Mutating a minibinder against an NlpC/P60 domain-containing protein

The target was an NlpC/P60 domain-containing protein from Bacillaceae.

Target sequence: MNELISTAKSQQGTRYVWGGSTPKGFDCSGFIQYTHNKAGKDIPRLSSAGYYNRAQYVNNPEVGDLVFFENTYKSGISHMGIYLGGGDFIHAGSDGVEISNVSNPYWSKHFDGYKRFY

Starting binder sequence: MAEEFKAAAEKVMEEKGIKPADEPEVFIDSNGRKFLLSAPVFPISNDDGDLIIPVYLAAEDDDGEYEGPPIFAKSVEQVERVVSRMLQ

Folding the sequences together gives this model.
Amino acid sequence: MNELISTAKSQQGTRYVWGGSTPKGFDCSGFIQYTHNKAGKDIPRLSSAGYYNRAQYVNNPEVGDLVFFENTYKSGISHMGIYLGGGDFIHAGSDGVEISNVSNPYWSKHFDGYKRFY
Amino acid sequence: MAEEFKAAAEKVMEEKGIKPADEPEVFIDSNGRKFLLSAPVFPISNDDGDLIIPVYLAAEDDDGEYEGPPIFAKSVEQVERVVSRMLQ
């Protein structure tokens, strides 16, 4: 298991903080930045839409790919996480960093696609 | 049910010093950060038939865009607990 995934899982339970990108609290895109930087990727702090624009769609997602969701509290790309396989993804939700599944009725309704950074 | 959940979130926000703004559904903290509180009309049924209505509490970022997660609560108490934790 690569450092990206082990770092992401190590943060399960860390609370949601708007604008957060450290273990003191994450928002959805700050969690992406933190985990990728710890894995040596050194990416800038962007919104979920910003990361969406830097990634390309993939048809057959692999563990570590990005999962994007749309049309939650606003139209367009509005949430994201890291794919774990089997439909599972890890993300910063309202109850903290947690694992959810794309087949859950809410997440399925808002599902956009799987993407990978260029 | 959405109104009760929104009112529960508002109660916690006001206890934390986040007060209603002039704009509808917008709240402002003491540093001027804006929050948007909403509950859409699209409930989600679970396998047991329970209706779950997401509540959204989003905050304005440096680019003027709001971001925030869905809150999947089944009770007023749960909304209060989740929002309190997010606003710690």

Nothing was measured in a lab, and every structure and outcome below is a computer prediction.

Round 1. The binder received F35M and L57V. Both original side chains rested against the target's W18, and L57 also made a backbone hydrogen bond to it. The pair was predicted to be neutral, so the starting design remained the incumbent. M35 and V57 preserved all of those contacts, which suggests that this side of the tryptophan accepts greasy neighbours of more than one shape.

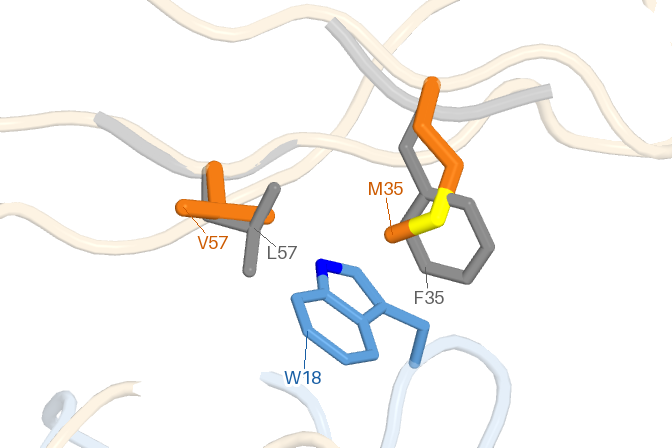
L57V and F35M beside the target's W18, with old side chains in gray, new ones in orange and target residues in blue. In every panel, a dashed line is a polar contact in that particular model; some don't hold up in repeat predictions, and the text doesn't count them.

Round 2. R33Y, A59V, R85N and L87E were made together. A59 and L87 had packed against the target's W18, which R33 only grazed, while R85 lay along target R15 and hydrogen-bonded to the backbone of G13 and D95. The modelled interaction got far weaker, and the variant was dropped. It had no reliable bound arrangement to inspect. Asparagine may be too short to replace the arginine's bonds, and glutamate is a poor substitute for leucine against an aromatic ring.

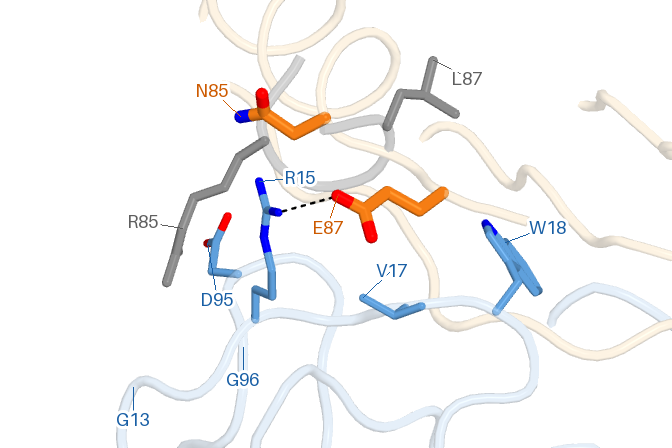
R85N and L87E, with target residues including G13, R15, W18 and D95.

Round 3. Y66E, E67I, P69Y and I71H all fell in the binder's fifth strand. Y66 had touched the target's Y73, and E67 made backbone hydrogen bonds to W18 and Y73 while sitting near the like-charged D27. P69 nestled against target Y16, G93 and S94, and I71 against S94. The set was predicted to be strongly deleterious and was rejected. The binder could not be placed with confidence, but tyrosine was plausibly too bulky for the space that proline had filled.

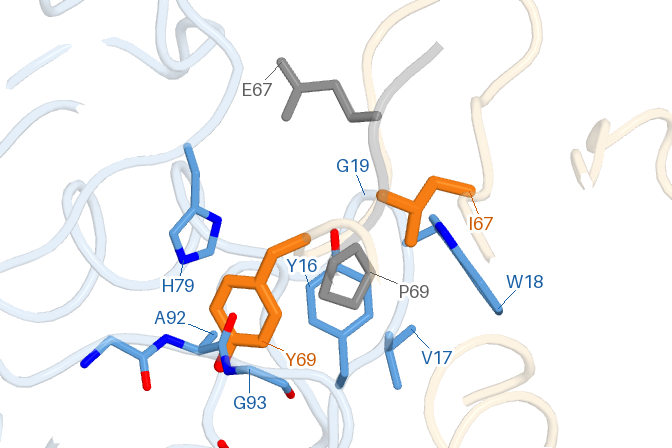
P69Y and E67I laid onto the incumbent's pose, with target residues including Y16, W18 and G93.

Round 4. Y66F removed a hydroxyl from the binder ring next to the target's Y73, and F72Y added one to the ring touching target Y106 and W107. The modelled interaction weakened, leaving the incumbent in place. No dependable pose emerged. A hydroxyl buried without a partner at position 72 could have been costly, though the change at 66 may equally have mattered.

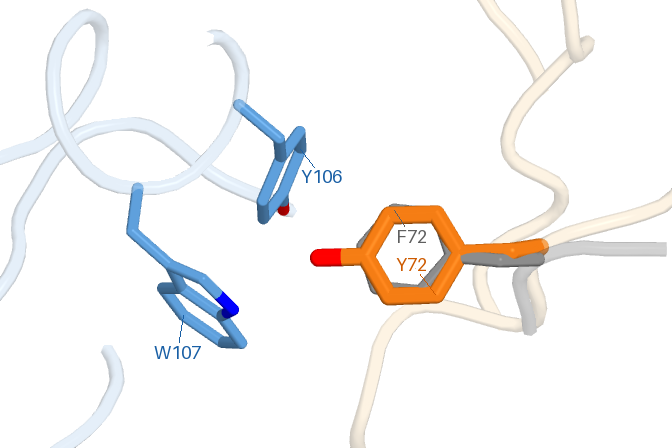
F72Y beside the target's Y106 and W107.

Round 5. A2S altered a binder helix residue with no lasting target contact, and P54I replaced a fourth-strand proline that leaned on the target's Y106. This pair was predicted to be beneficial and became the incumbent. I54 still touched Y106 and S2 stayed out of the interface, so the contacts alone do not explain the gain. Isoleucine generally suits a strand better than proline and may have steadied it, but neither mutation was tried alone.

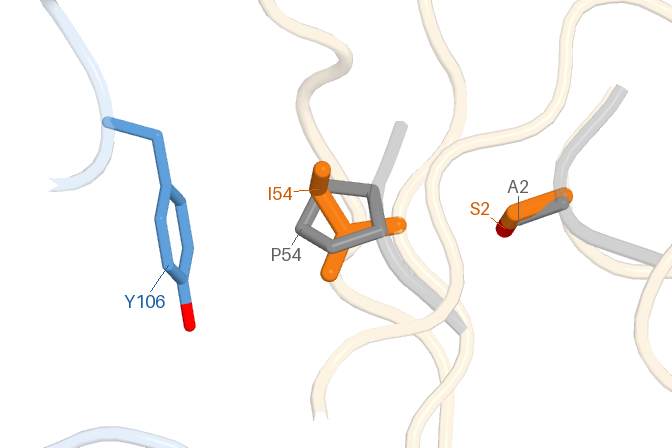
P54I and A2S, with the target's Y106.

Round 6. Q78R was the sole mutation, at a position in the binder's second helix where glutamine had made no consistent contact. The modelled interaction got stronger, and R78 was carried forward. The arginine formed a salt bridge with the target's D95, while binder E67 lost a hydrogen bond to the backbone of target S48. The gain belongs to this one mutation, most likely because a long, positive side chain could reach the nearby acid.

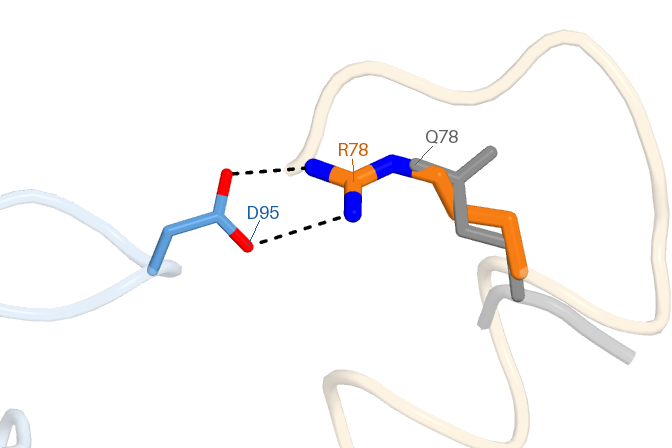
Q78R and the target's D95.

Round 7. L57F and L87F put aromatic rings in place of two binder leucines that flanked the target's W18. The prediction was deleterious, and both leucines stayed. The phenylalanines still touched W18, but position 57 lost its backbone hydrogen bond to that residue, and binder M86 lost one to target R15. The larger rings may have nudged the binder's backbone away from this loop.

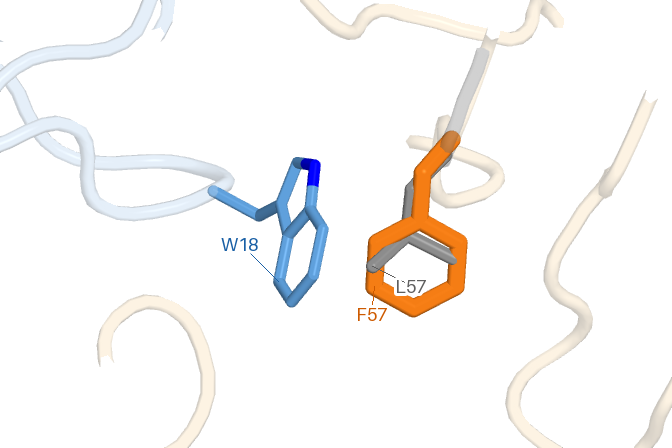
L57F next to the target's W18.

Round 8. The mutations were Y56K, A59K, E67I and P70R. Y56 had spanned the target's T72, Y73 and Y106, hydrogen-bonding to the last, and A59 touched W18. E67 contacted target W18, C28 and S29, while P70 lay against Y106 and W107 with a backbone hydrogen bond to S94. The modelled interaction became much weaker, and the set was discarded. Without a trustworthy pose the cause is uncertain, but three new positive charges at largely aromatic contacts would probably be hard to bury.

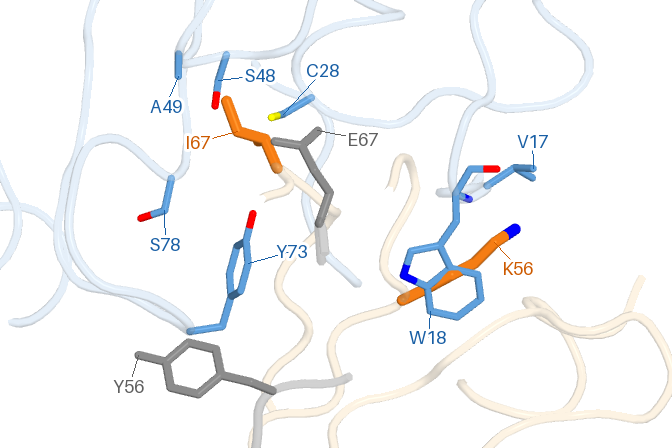
E67I and Y56K laid onto the incumbent's pose, with target residues including W18, C28 and Y73.

Round 9. A58R and L87R introduced arginines where the binder had touched the target's Y73 and W18, respectively. They were predicted to be deleterious and were not kept. R58 still met Y73. R87 gained backbone hydrogen bonds with target Y16 and W18, but lay against the like-charged R15, on which binder R85 no longer packed. Binder Y66 and E67 also traded old contacts for new ones. Charge repulsion and the loss of leucine's packing may have outweighed the added bonds.

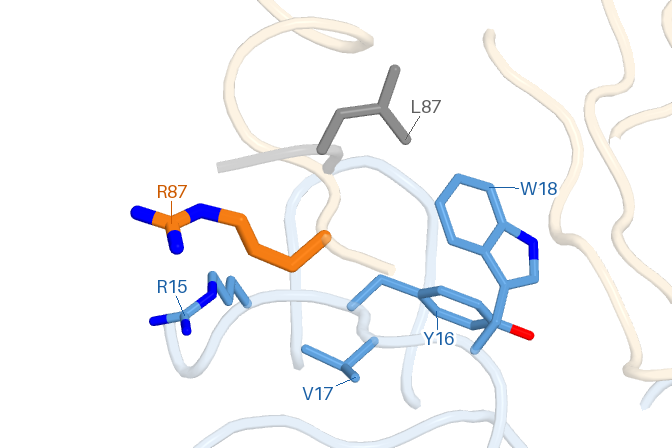
L87R with the target's R15, Y16, V17 and W18.

Round 10. E67Q removed the binder's negative charge near the target's D27, and P70M replaced the proline against target Y106 and W107. The modelled interaction was essentially unchanged, so the incumbent stood. Q67 hydrogen-bonded to target D27, S29 and the S48 backbone, and M70 extended its reach to T72, Y73 and H79. However, position 67 lost its backbone bond to W18, binder Y56 stopped packing on Y106, and Y66 lost its bond to Y73. The gains and losses seem to have cancelled.

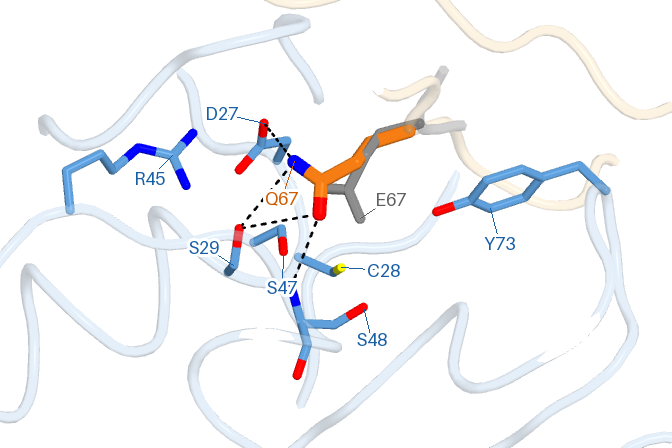
E67Q among target residues including D27, S29, S47 and S48.

Round 11. A59Y enlarged one of the binder's contacts with the target's W18, while L87G removed the side chain of another. The predicted effect was severely deleterious, and the variant was set aside. No convincing complex was obtained. Tyrosine may have crowded the tryptophan, while glycine would have given up packing and could have loosened the end of the helix.

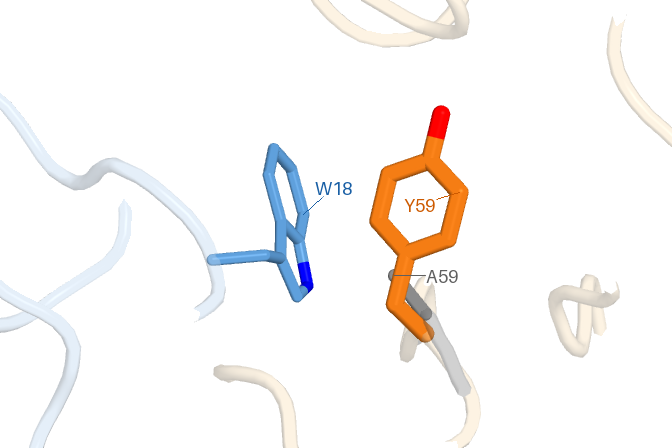
A59Y beside the target's W18.

Round 12. E25N changed a binder loop residue with no persistent target contact, and F72L shrank the side chain that met the target's Y106 and W107. The modelled interaction got much stronger, making this the new incumbent. L72 touched only Y106, and N25 remained out of contact. Binder I44 gained packing on target P105, and E67 exchanged a hydrogen bond to S29 for one to Y73. The smaller leucine may have let the binder settle more closely, although E25N could have contributed too.

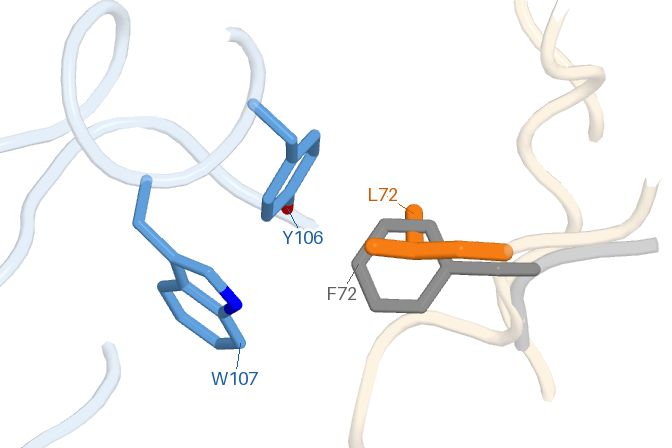
F72L with the target's Y106 and W107.

Round 13. F42Y altered a binder loop residue outside the regular contacts, and I44V shortened a third-strand side chain that touched the target's P105, Y106 and K109. With these the modelled interaction got weaker, and neither was retained. V44 reached only Y106, and Y42 found no partner. Binder E67 lost its side-chain bond to target Y73 and pressed against D27. Isoleucine's extra carbon was probably useful for covering this target helix.

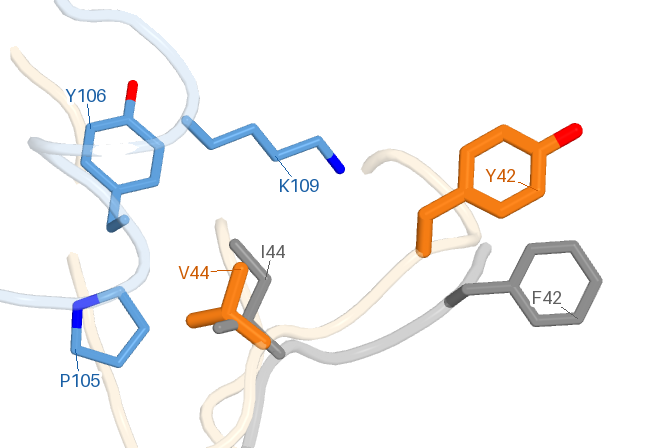
I44V and F42Y, with the target's P105, Y106 and K109.

Round 14. S45I, D62E, Y66W and P69V came as a set. Binder S45 had just brushed the target's P105, D62 had no regular partner, Y66 made a backbone hydrogen bond to Y73, and P69 sat against Y16, G93 and S94. The set was predicted to be beneficial and took over as incumbent. W66 packed on target Y73 and made a backbone bond to K74, V69 kept proline's contacts, and I45 and E62 added none. Binder G68 and R85 gained backbone bonds to Y73 and R15, respectively, while L57 lost its bond to W18. A better-seated fifth strand is a reasonable explanation, though no single mutation can be credited.

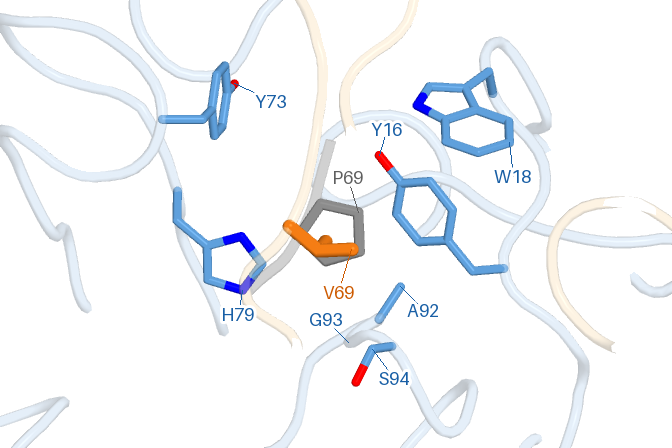
P69V among target residues including Y16, G93 and S94.

Round 15. The binder received I44F, Y56Q, G68L and R85V. I44 had covered the target's P105 and Y106, Y56 bridged T72, Y73 and Y106, G68 bonded to Y73 through its backbone, and R85 held G13, R15 and D95. The modelled interaction weakened sharply, and the incumbent survived. The variant's placement was too uncertain to interpret. Valine cannot make arginine's side-chain hydrogen bonds, glutamine lacks tyrosine's ring, and the two enlarged residues may not have fitted.

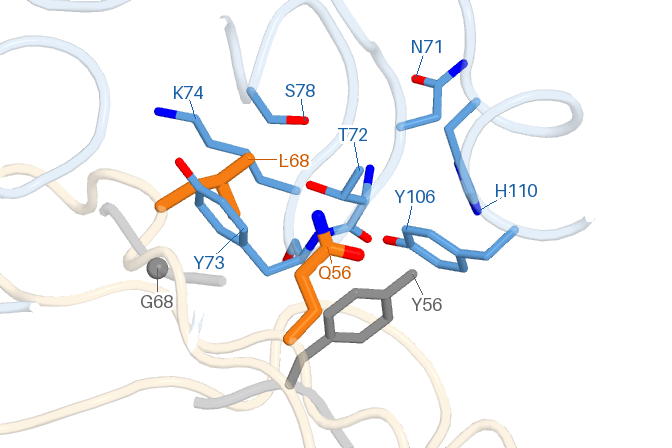
Y56Q and G68L laid onto the incumbent's pose, with target residues including T72, Y73 and Y106.

Round 16. I45L changed the binder residue that skimmed the target's P105, and V69T put a hydroxyl into the contact with target Y16, G93 and S94. The pair was predicted to be deleterious and was rejected. L45 remained marginal, while T69 gained a hydrogen bond to the S94 backbone but lost contact with G93. Binder R33 and L57 also gained hydrogen bonds to W18, and G68 to Y16. These added bonds do not explain the decline, though position 69 may prefer a nonpolar side chain.

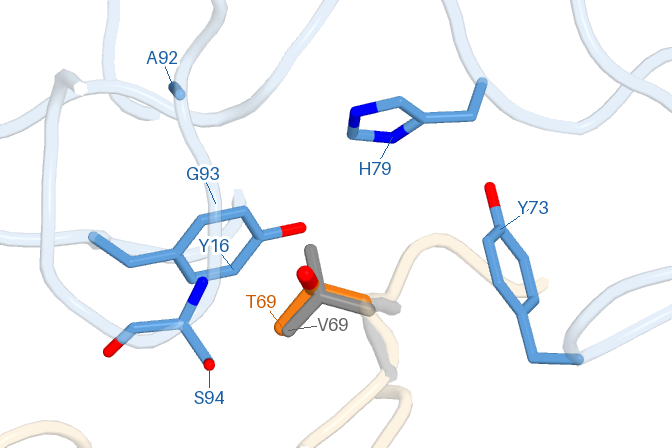
V69T among target residues including Y16, G93 and S94.

The best design was the incumbent from round 14, whose modelled interaction was confidently placed and far stronger than the starting design's. It carried A2S, E25N, S45I, P54I, D62E, Y66W, P69V, F72L and Q78R.

Final binder sequence: MSEEFKAAAEKVMEEKGIKPADEPNVFIDSNGRKFLLSAPVFPIINDDGDLIIIVYLAAEDEDGEWEGVPILAKSVERVERVVSRMLQ

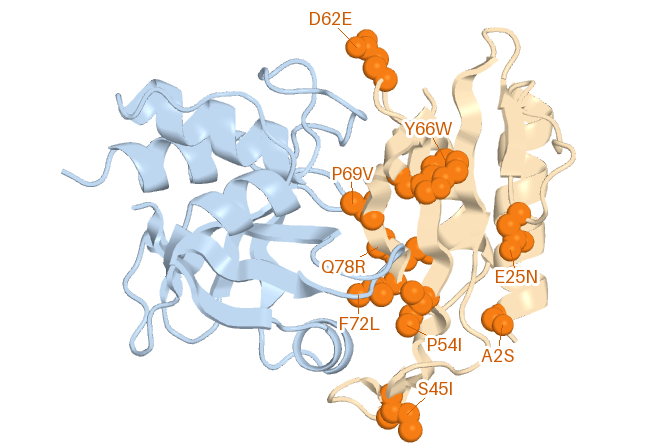
The final complex, with the target in pale blue, the binder in pale orange and the side chains that differ from the start as orange spheres.

The predictions favor a binder that covers the target's exposed aromatic residues with closely fitted, mostly nonpolar side chains. Target W18 is met by binder F35, L57, A59, M86 and L87, with methionine at 35 and valine at 57 also tolerated. Target Y106 is met by I44, I54, P70 and L72, while Y56 links it to Y73, where A58 and W66 also pack. Binder position 69 appears to suit a compact nonpolar residue, such as valine, against Y16, G93 and S94.

Among polar contacts, the clearest predicted gain comes from arginine at binder position 78, paired with target D95. The favored design also keeps R85 bonded to the backbone of target G13 and D95, and uses its own backbone to hold R15, W18, Y73, K74 and S94.

The predictions argue against enlarging binder A59, replacing Y56, R85 or L87, shortening I44, putting isoleucine at 67, or placing a positive charge beside target R15. These cautions come from combined mutations, so each is tentative on its own. Extra hydrogen bonds did not reliably strengthen the modelled interaction, and they seem worth adding only where the surrounding packing survives.